The site on the TubC N-terminal docking domain-containing protein from Thiothrix posed a problem of mixed chemistry. Its largely helical surface set acidic side chains and a few arginines among leucines, isoleucines and valines, so a binder covering the nonpolar patches also had to accommodate the charges beside them.

Target sequence: MTLSDCLQSMQGFGVTLQRNGDGLAIQSNAFKPTDQQKAILKAHKPLLLAILPDRAGQPIGALLDALEVYQERAAILAESNLDPLTIERIALDQAQRVLLPNGKAQPC

Starting antibody Fv: VH: EVQLQQSGPELVKPGASVKMSCKASGYTFRVDYMHWNKQSHGKSLEWIGYIFPDYGFAGYNHKFKGKATLTVDKSSSTAYMDVRTLTSEDSAVYYCGRYNIFYPHYWGQGTTLTVSS VL: DVLMTQTPLSLPVSLGDQASISCRSSQTLLTINGKNRLEWYLQKPGQSPKLLIYKASNRDSGVPDRFSGSGSGTDFTLKISRVEAEDLGVYYCFQDKGHRGTFGGGTKLEIK

Co-folded model of the target and the binder:
């Protein structure tokens, strides 16, 4: 089960994920993650903490959008001569911008 | 409102170079990813390349590598495209565009380039 | 590269007719969030493309409800329920799932 599969399986239950410093919190009224879902989230905790804004819960759908941006920007930059650490830094920055409160869509 | 204002029409001779501009105004874009497209008369759009203005990095469709060069001046919020060694096949309307996360949402009005003897 | 095939290439109509435009991709356009990365644009003569539909079925702000998008995976349709004179022009489907965007060949909506 991939991180994306895990997150998709949690969508539609009103679940949010929140970074609290070095911790990751699952917030919901009635949803209880399975042991498999917990294990997948734990295995990807460093990436989730790198993308999530501190102390601002994010809906699963928004996090899926940020993860898609992260993967796609990394794939674009893999065609460049940039070193892997620089690619990772840029991909994370682009993903974080998806979740920023002031990153709202421009009016059209 | 968000505007991408492109430079005016260019009439140039074969063998010359041209540098066209795309100035962004309005408000902060959510993601930092721009692209350029070519549209020959009566044809579909053809992707040229992309640029990440905040990182100073550009990538190109292989067809345009060595032909087009993308740059940005962050202080003026202006992107540039330089097209070199012009031929009549370079005559087209050129568009800059900026993404709303996953798709081009903001487009410039286009710059018409005519390459004629 | 993802190939985008639009049909028809030309669609002559009378005002008030329903119009239907098809777009097929060579690869699935579904993403990890279960949405299709497929847009529809209208380009009027002398103008830049204007977004009509994003993520296959969502109308952009200010787009009349006579425009609707449908489909998933590889097959997509744009419908115009009652064509008006302002709807004339060339329609393009567009995908950017593979980071190298491709446009369909276009469908010219024109008066019979």
């Amino acid at each position: 089960m991939t991180l994306s599969d895990c997150l998709q399986s949690m969508q539609g239950f009103g679940v949010t994920l929140q970074r609290n410093g070095d911790g990751l919190a699952i917030q919901s009224n009635a949803f209880k993650p399975t042991d498999q879902q917990k294990a997948i989230l734990k295995a990807h905790k460093p990436l989730l903490l790198a993308i999530l804004p501190d102390r601002a819960g994010q809906p699963i759908g928004a996090l899926l959008d940020a993860l898609e941006v992260y993967q796609e920007r990394a794939a674009i930059l893999a065609e460049s001569n940039l070193d892997p650490l620089t690619i990772e830094r840029i991909a994370l920055d682009q993903a974080q911008r998806v979740l920023l409160p002031n990153g709202k869509a421009q009016p059209c | 409102e968000v505007q991408l204002q492109q430079s005016g029409p260019e009439l140039v001779k074969p063998g010359a170079s041209v540098k066209m501009s795309c100035k962004a105004s309005g408000y902060t874009f959510r993601v930092d990813y721009m692209h350029w497209n070519k549209q020959s008369h009566g044809k579909s759009l053809e992707w040229i390349g992309y640029i990440f203005p905040d990182y100073g990095f550009a990538g190109y469709n292989h067809k345009f590598k060595g032909k087009a060069t993308l740059t940005v001046d962050k202080s003026s919020s202006t992107a540039y495209m330089d097209v070199r060694t012009l031929t009549s096949e370079d005559s087209a309307v050129y568009y800059c565009g900026r993404y709303n996360i996953f798709y081009p949402h903001y487009w410039g009005q286009g710059t018409t380039l005519t390459v004629s003897s | 590269d993802v190939l985008m095939t639009q049909t028809p290439l030309s669609l002559p109509v009378s005002l008030g007719d329903q119009a239907s435009i098809s777009c097929r991709s060579s690869q699935t356009l579904l993403t990890i969030n279960g949405k299709n990365r497929l847009e529809w644009y209208l380009q009027k003569p002398g103008q830049s493309p204007k977004l009509l539909i994003y993520k296959a079925s969502n109308r952009d702000s200010g787009v009349p409800d006579r425009f609707s998008g449908s489909g998933s995976g590889t097959d997509f349709t744009l419908k115009i329920s009652r064509v008006e004179a302002e709807d004339l022009g060339v329609y393009y489907c567009f995908q950017d799932k593979g980071h190298r965007g491709t446009f369909g060949g276009g469908t010219k909506l024109e008066i019979k």

All structures and binding outcomes described here were computed, and none was measured. Residues are numbered sequentially along each chain, not by an antibody convention.

In the starting model, heavy-chain Y33, Y50, F52, Y55 and F57 covered the target around R73, I76, L77 and I90, while heavy-chain F102 lay against D65, E68 and V69. The first light-chain loop, CDR-L1, faced target S4, Q8 and the helix from L64 to E72.

## Round 1: light-chain N33K

Light-chain N33K was evaluated for its effect on binding, and the prediction was unfavorable. The asparagine had rested on target L64 and hydrogen-bonded to D65. Lysine formed a salt bridge with D65 but left L64, and heavy-chain F102 lost target E68. The new charge pair apparently did not repay those losses, and the starting design was kept.

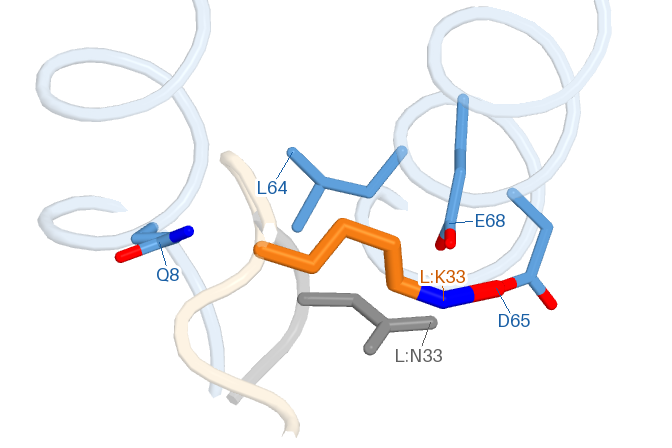
Light-chain N33K is shown with the old side chain in gray, the new one in orange, and target Q8, L64, D65 and E68 in blue. Each close-up shows one of several predicted models, with close polar atoms joined by dashes; only those that persist from model to model count as bonds in the text.

## Round 2: three histidines and a leucine

The predicted effect of heavy-chain T28L and V31H with light-chain I32H and K55H was detrimental. Light-chain H32 kept target S4 and Q8 but gave up the isoleucine's packing against L67 and E68. That may have outweighed the closer contacts of heavy-chain H31 with target Q94 and R97, although the pose also moved. The other two positions lost only marginal contacts. The set was dropped.

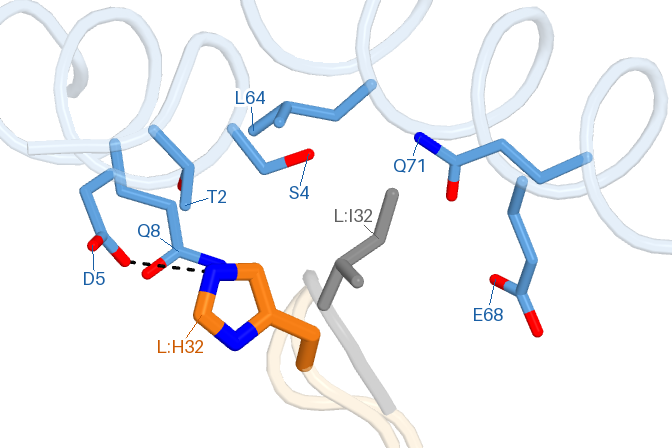
Light-chain I32H is shown near target S4, Q8, E68 and Q71.

## Round 3: heavy-chain 52 and light-chain 33

The heavy-chain F52L and light-chain N33R substitutions were together about neutral for predicted affinity. Of the phenylalanine's target partners, R73, I76, L77 and Q94, leucine retained only R73. The new arginine lay along target G61 and L64 and paired with D65, while light-chain R37 lost its salt bridge to E68. Gains and losses may have cancelled, and the starting design stayed.

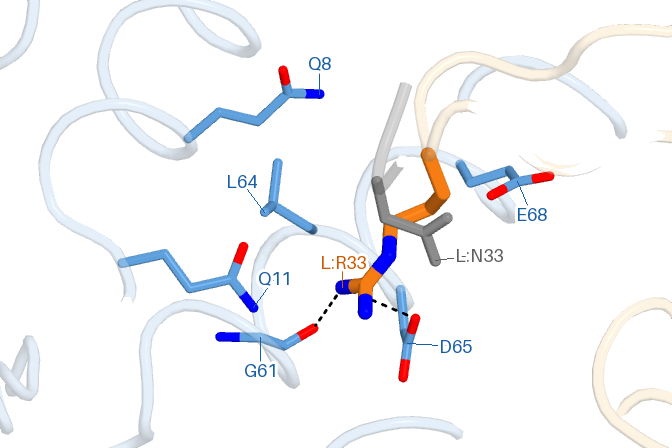
Light-chain N33R is shown near target G61, L64, D65 and E68.

## Round 4: basic side chains and a proline

The binder with heavy-chain T28I, Y33K and F52R and light-chain I32P was expected to bind far less avidly than the best design so far. It could not be placed reliably on the target, so any explanation is tentative. Two rings that had touched target R73 and I76 became cations, which could repel R73, and proline could have distorted CDR-L1. None was retained.

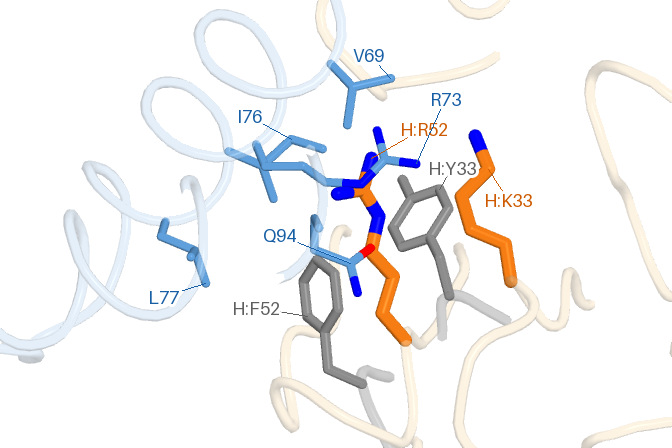
Heavy-chain F52R and Y33K are laid onto the earlier design's pose, beside target R73, I76, L77 and Q94.

## Round 5: heavy-chain Y33T

Heavy-chain Y33T gave a stronger predicted hit than the best design so far. The tyrosine had leaned on target R73 and I76, whereas threonine made no lasting contact. The binder shifted, adding a backbone hydrogen bond between light-chain H99 and target E72 but losing contacts with target L82 and V98. The contacts did not readily explain the gain, though removing the ring may have let the binder seat better. Y33T was carried forward.

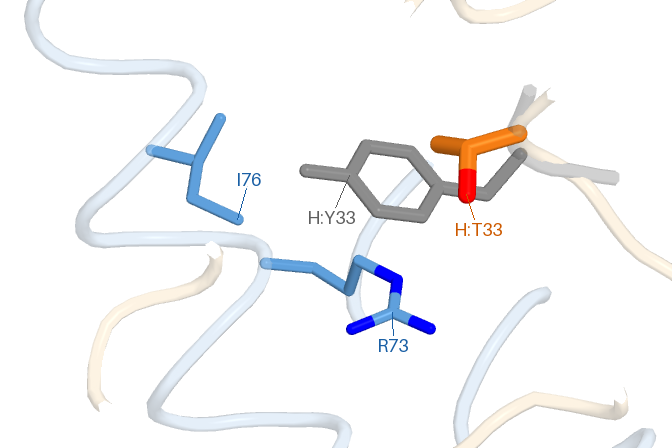
Heavy-chain Y33T is shown beside target R73 and I76.

## Round 6: rearranging light-chain charges

Heavy-chain A58S with light-chain N33K, K35N and D96S was evaluated next, and the computed call was neutral. Light-chain K33 kept a hydrogen bond to target S4, exchanged one to the L64 backbone for one to Q71, and packed along S4, L67 and E68. Light-chain N35 replaced a salt bridge to target D65 with hydrogen bonds to D65 and E68. Neither serine engaged appreciably. The trade appeared even and was not adopted.

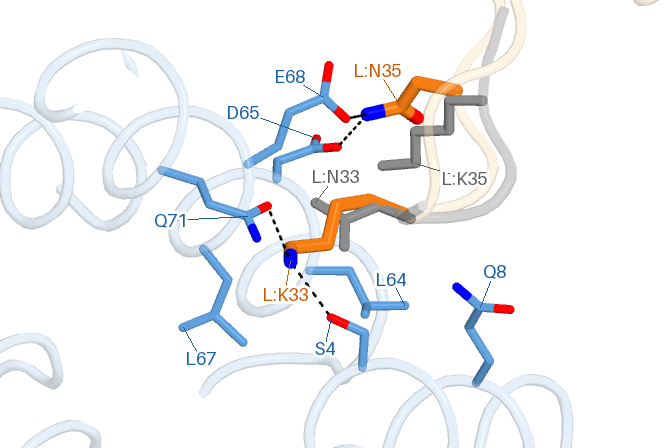
Light-chain N33K and K35N are shown with target S4, D65, L67, E68 and Q71.

## Round 7: CDR-L1 and heavy-chain 102

The modelled effect of heavy-chain F102L with light-chain I32F, N33K and K35N was favorable. In the preceding pose, light-chain I32 had offered only a backbone hydrogen bond to target Q8. Phenylalanine bonded through its backbone to S4 and spread over S4, L67, E68 and Q71. Light-chain K33 paired with target D65, while light-chain positions 35, 37 and 55 lost their salt bridges. Heavy-chain L102 kept the same target partners, D65, V69 and V98.

Since N33K and K35N had been part of a neutral set in round 6, the new ring was a plausible contributor, but it was not tested alone. All four substitutions were carried forward.

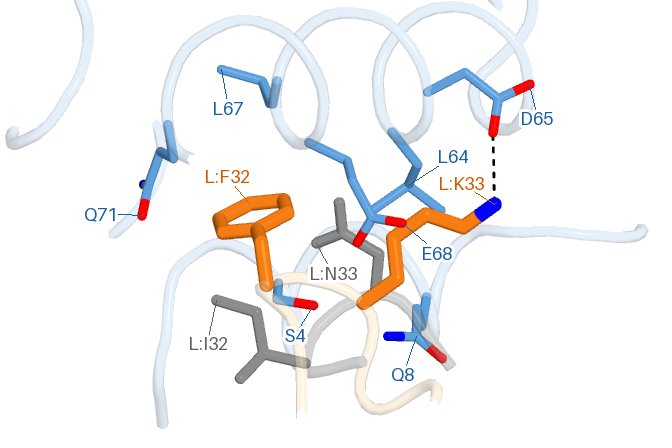
Light-chain N33K and I32F are shown with target S4, Q8, D65, L67, E68 and Q71.

## Round 8: neighboring pairs in two loops

Heavy-chain L102V and Y103V with light-chain T31N and F32Y sharply reduced predicted affinity. The shorter heavy-chain V102 reached target D65 but no longer V69 or V98, and V103 made no stable contact. Light-chain N31 kept the hydrogen bond to target E68 without the packing, while Y32 kept the ring contacts without the backbone bond to S4. Several small losses probably added up, and the set was discarded.

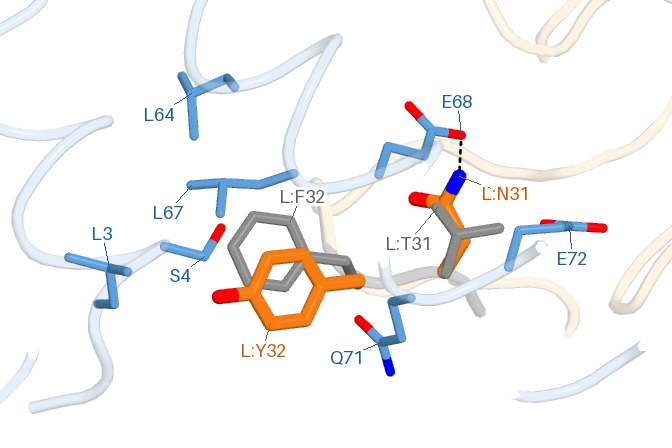
Light-chain F32Y and T31N are shown near target S4, L67, E68 and Q71.

## Round 9: position 33 of each chain

The binder with heavy-chain T33D and light-chain K33F was predicted to bind more avidly than the best design so far. Where threonine had only grazed target R73, aspartate formed a salt bridge. Phenylalanine gave up the lysine's pairing with target D65 and covered S4, L67, E68 and Q71, as light-chain F32 moved toward target T2. Charge matching at one site and burial of side-chain carbon at the other could both have helped. Both substitutions were carried forward.

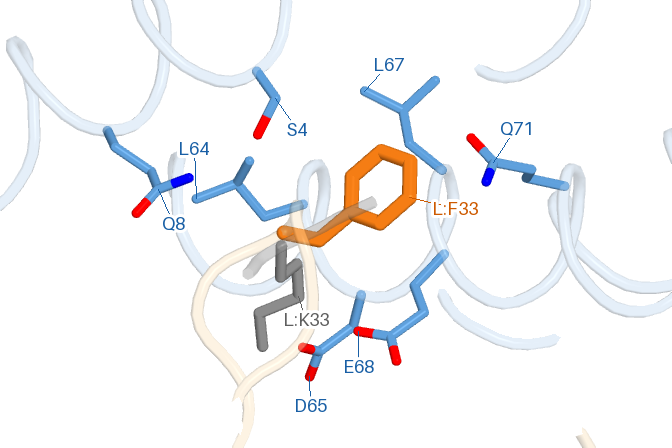
Light-chain K33F is shown with target S4, D65, L67, E68 and Q71.

## Round 10: CDR-H2 and CDR-L3

Heavy-chain F52L with light-chain H99P gave a far weaker predicted hit than the best design so far. Leucine only brushed target R73 and I90, against which the phenylalanine had packed. Proline touched target I76 and E79 but lost the histidine's hydrogen bond and packing with E72. F52L had been tolerated in a different setting in round 3, so it could not be blamed alone. Neither was kept.

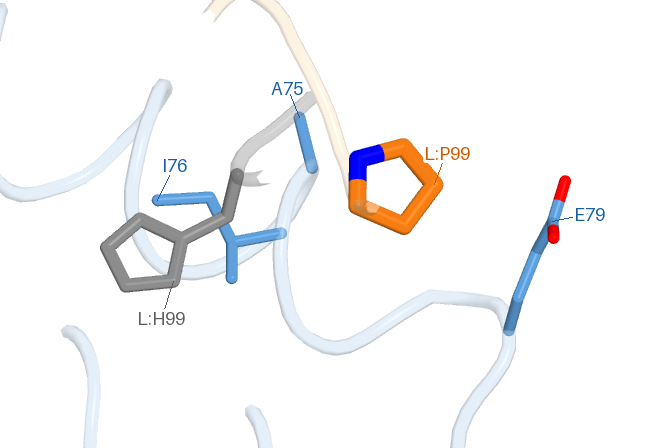
Light-chain H99P is shown near target A75, I76 and E79, with the old binder laid onto the new pose.

## Round 11: light-chain 32 and 37

Light-chain F32L and R37Y were evaluated together, and the prediction was strongly unfavorable. Leucine lost the ring's packing on target T2 and S4, along with backbone hydrogen bonds to S4 and Q8. Tyrosine still reached target E68 and E72, but a neutral ring was probably a poor replacement for an arginine bridging both carboxylates. The pair was set aside.

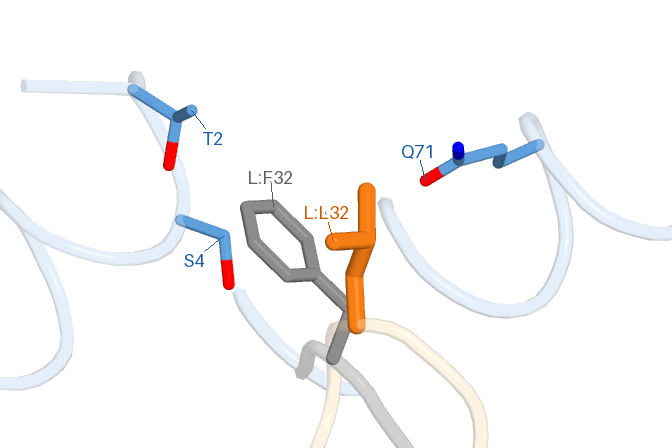
Light-chain F32L is shown beside target T2, S4 and Q71.

## Round 12: changes across three loops

The computed effect of heavy-chain D33S and Y103H with light-chain F32G and G34R was severely detrimental. The heavy-chain substitutions removed the salt bridge to target R73, a hydrogen bond to D65 and packing against V98. Light-chain G32 no longer held the target. Light-chain R34 gained a salt bridge to target D65 and contacts with G61 and L64, seemingly too little to compensate. The round 9 design remained in place.

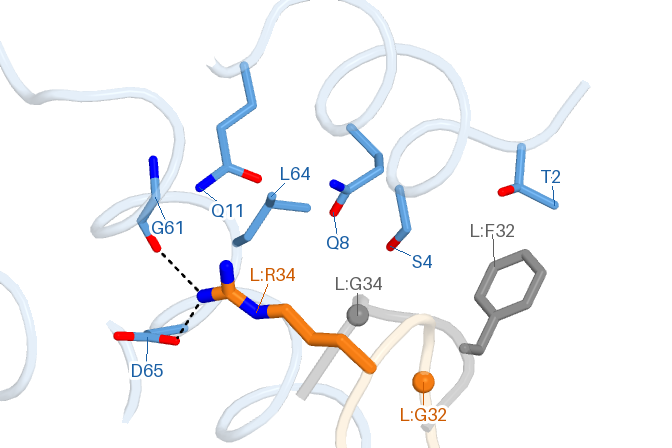
Light-chain G34R and F32G are shown with target T2, S4, G61, L64 and D65.

## Round 13: two returns to the starting sequence

The heavy-chain L102F and light-chain F33N substitutions reduced predicted affinity. Heavy-chain F102 touched the same target residues as leucine, although neighboring Y103 lost its hydrogen bond to target D65. Light-chain N33 hydrogen-bonded to target S4 and Q71 but packed only against E68. This suggested that the patch around L67 preferred a ring to a small amide, without isolating that effect. Neither reversion was kept.

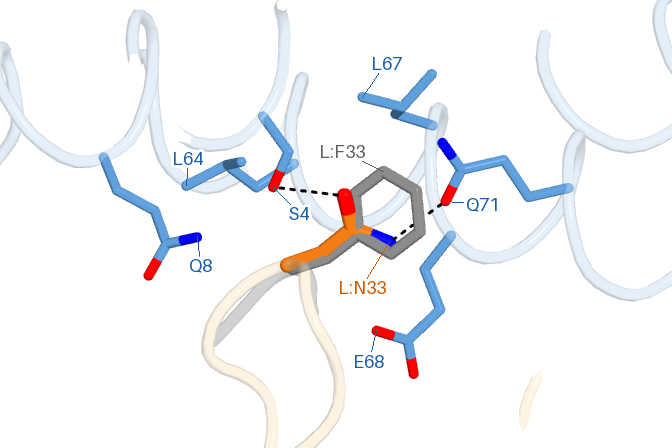
Light-chain F33N is shown near target S4, L67, E68 and Q71.

## Round 14: redistributing charge on both chains

The binder with heavy-chain F52E and N100V and light-chain F33K and D96H was expected to bind much less avidly than the best design so far. Heavy-chain E52 traded packing on target R73 and I90 for a hydrogen bond to Q94. Light-chain K33 regained target D65 but left S4, L67 and Q71. The other two new residues made no consistent contact. Losing both rings was a likely cause, and the set was rejected.

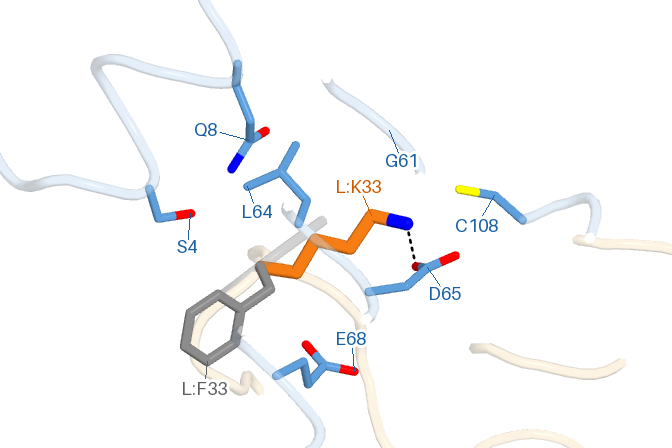
Light-chain F33K is shown with target S4, Q8, L64, D65 and E68.

## Round 15: amides and basic side chains

Heavy-chain Y27N and L102R with light-chain F32N and R37K gave a weaker predicted hit than the best design so far. Heavy-chain R102 left target D65, E68 and V69 without forming a salt bridge, and N27 lost only a glancing contact. Light-chain N32 preserved the backbone hydrogen bonds but not the packing. Light-chain K37 scarcely reached target E68 and E72, hinting that arginine's shape mattered as well as its charge. None was carried forward.

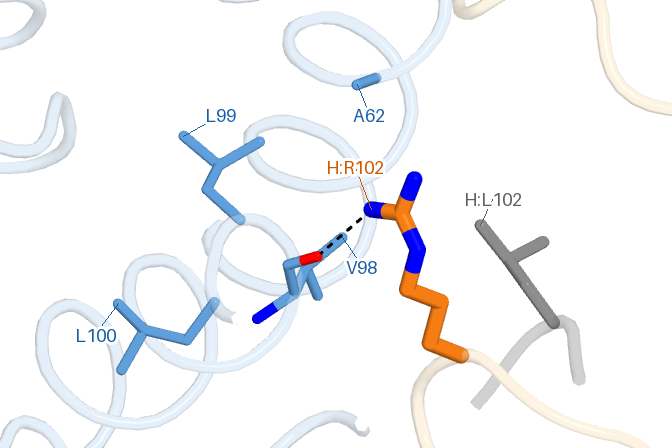
Heavy-chain L102R is shown near target A62, V98, L99 and L100, with the old binder laid onto the new pose.

## Round 16: heavy-chain T28S

Heavy-chain T28S was evaluated alone, and the computed call was neutral. Threonine had skimmed target Q106, P107 and C108, and serine made similarly faint contact with R97. The methyl group probably mattered little at this edge of the interface, and threonine was retained.

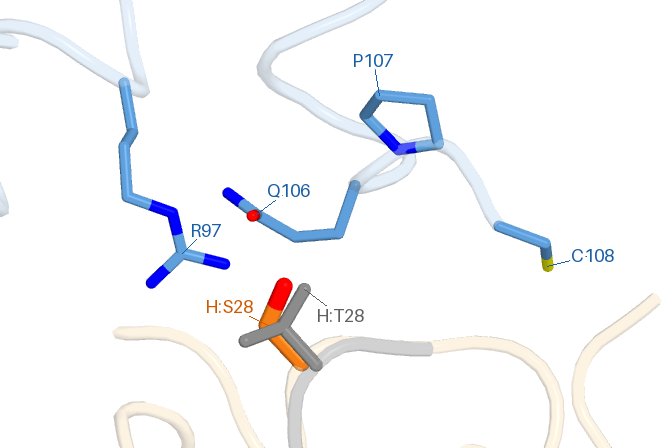
Heavy-chain T28S is shown with target R97, Q106, P107 and C108.

## The resulting design

The round 9 design was the best overall and was predicted to bind far better than the start. It carried heavy-chain Y33D and F102L and light-chain I32F, N33F and K35N.

Final sequence: VH: EVQLQQSGPELVKPGASVKMSCKASGYTFRVDDMHWNKQSHGKSLEWIGYIFPDYGFAGYNHKFKGKATLTVDKSSSTAYMDVRTLTSEDSAVYYCGRYNILYPHYWGQGTTLTVSS VL: DVLMTQTPLSLPVSLGDQASISCRSSQTLLTFFGNNRLEWYLQKPGQSPKLLIYKASNRDSGVPDRFSGSGSGTDFTLKISRVEAEDLGVYYCFQDKGHRGTFGGGTKLEIK

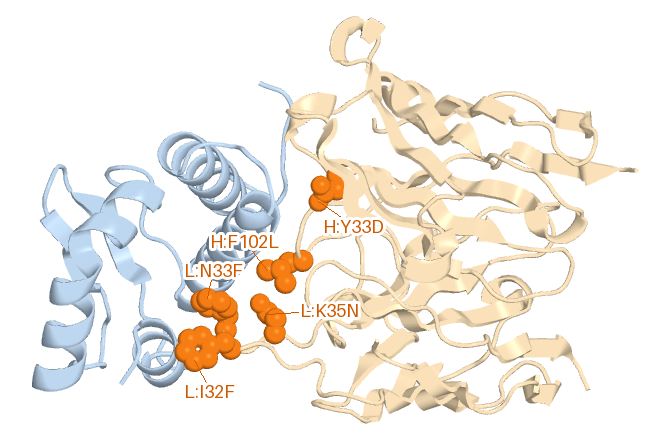
The whole final complex is shown with the target in pale blue, the binder in pale orange, and side chains that differ from the start as orange spheres.

The final interface was modelled with confidence, but most substitutions came in groups, so preferences at single positions remain inferences. On the light chain, the predictions favored phenylalanines at 32 and 33, covering target T2, S4, L67, E68 and Q71. Polar partners met the acidic helix: light-chain R37 bridged target E68 and E72, K55 paired with D65, and T31, N35 and H99 supplied hydrogen bonds.

On the heavy chain, they favored a side chain smaller than tyrosine at 33, with aspartate pairing with target R73 in the best design. Aromatic residues at 50, 52, 55 and 57 covered the target around R73, I76, L82 and I90. Heavy-chain I101 and L102 provided aliphatic packing around target V69, and Y103 linked target D65 and V98.

The predictions argued against combinations that shrank the light-chain phenylalanines, replaced light-chain R37 or H99, or put a charge at heavy-chain 52 or 102. An extra salt bridge to target D65 was no reliable gain. The favored designs paired the target's charges while keeping the nonpolar surface between them covered.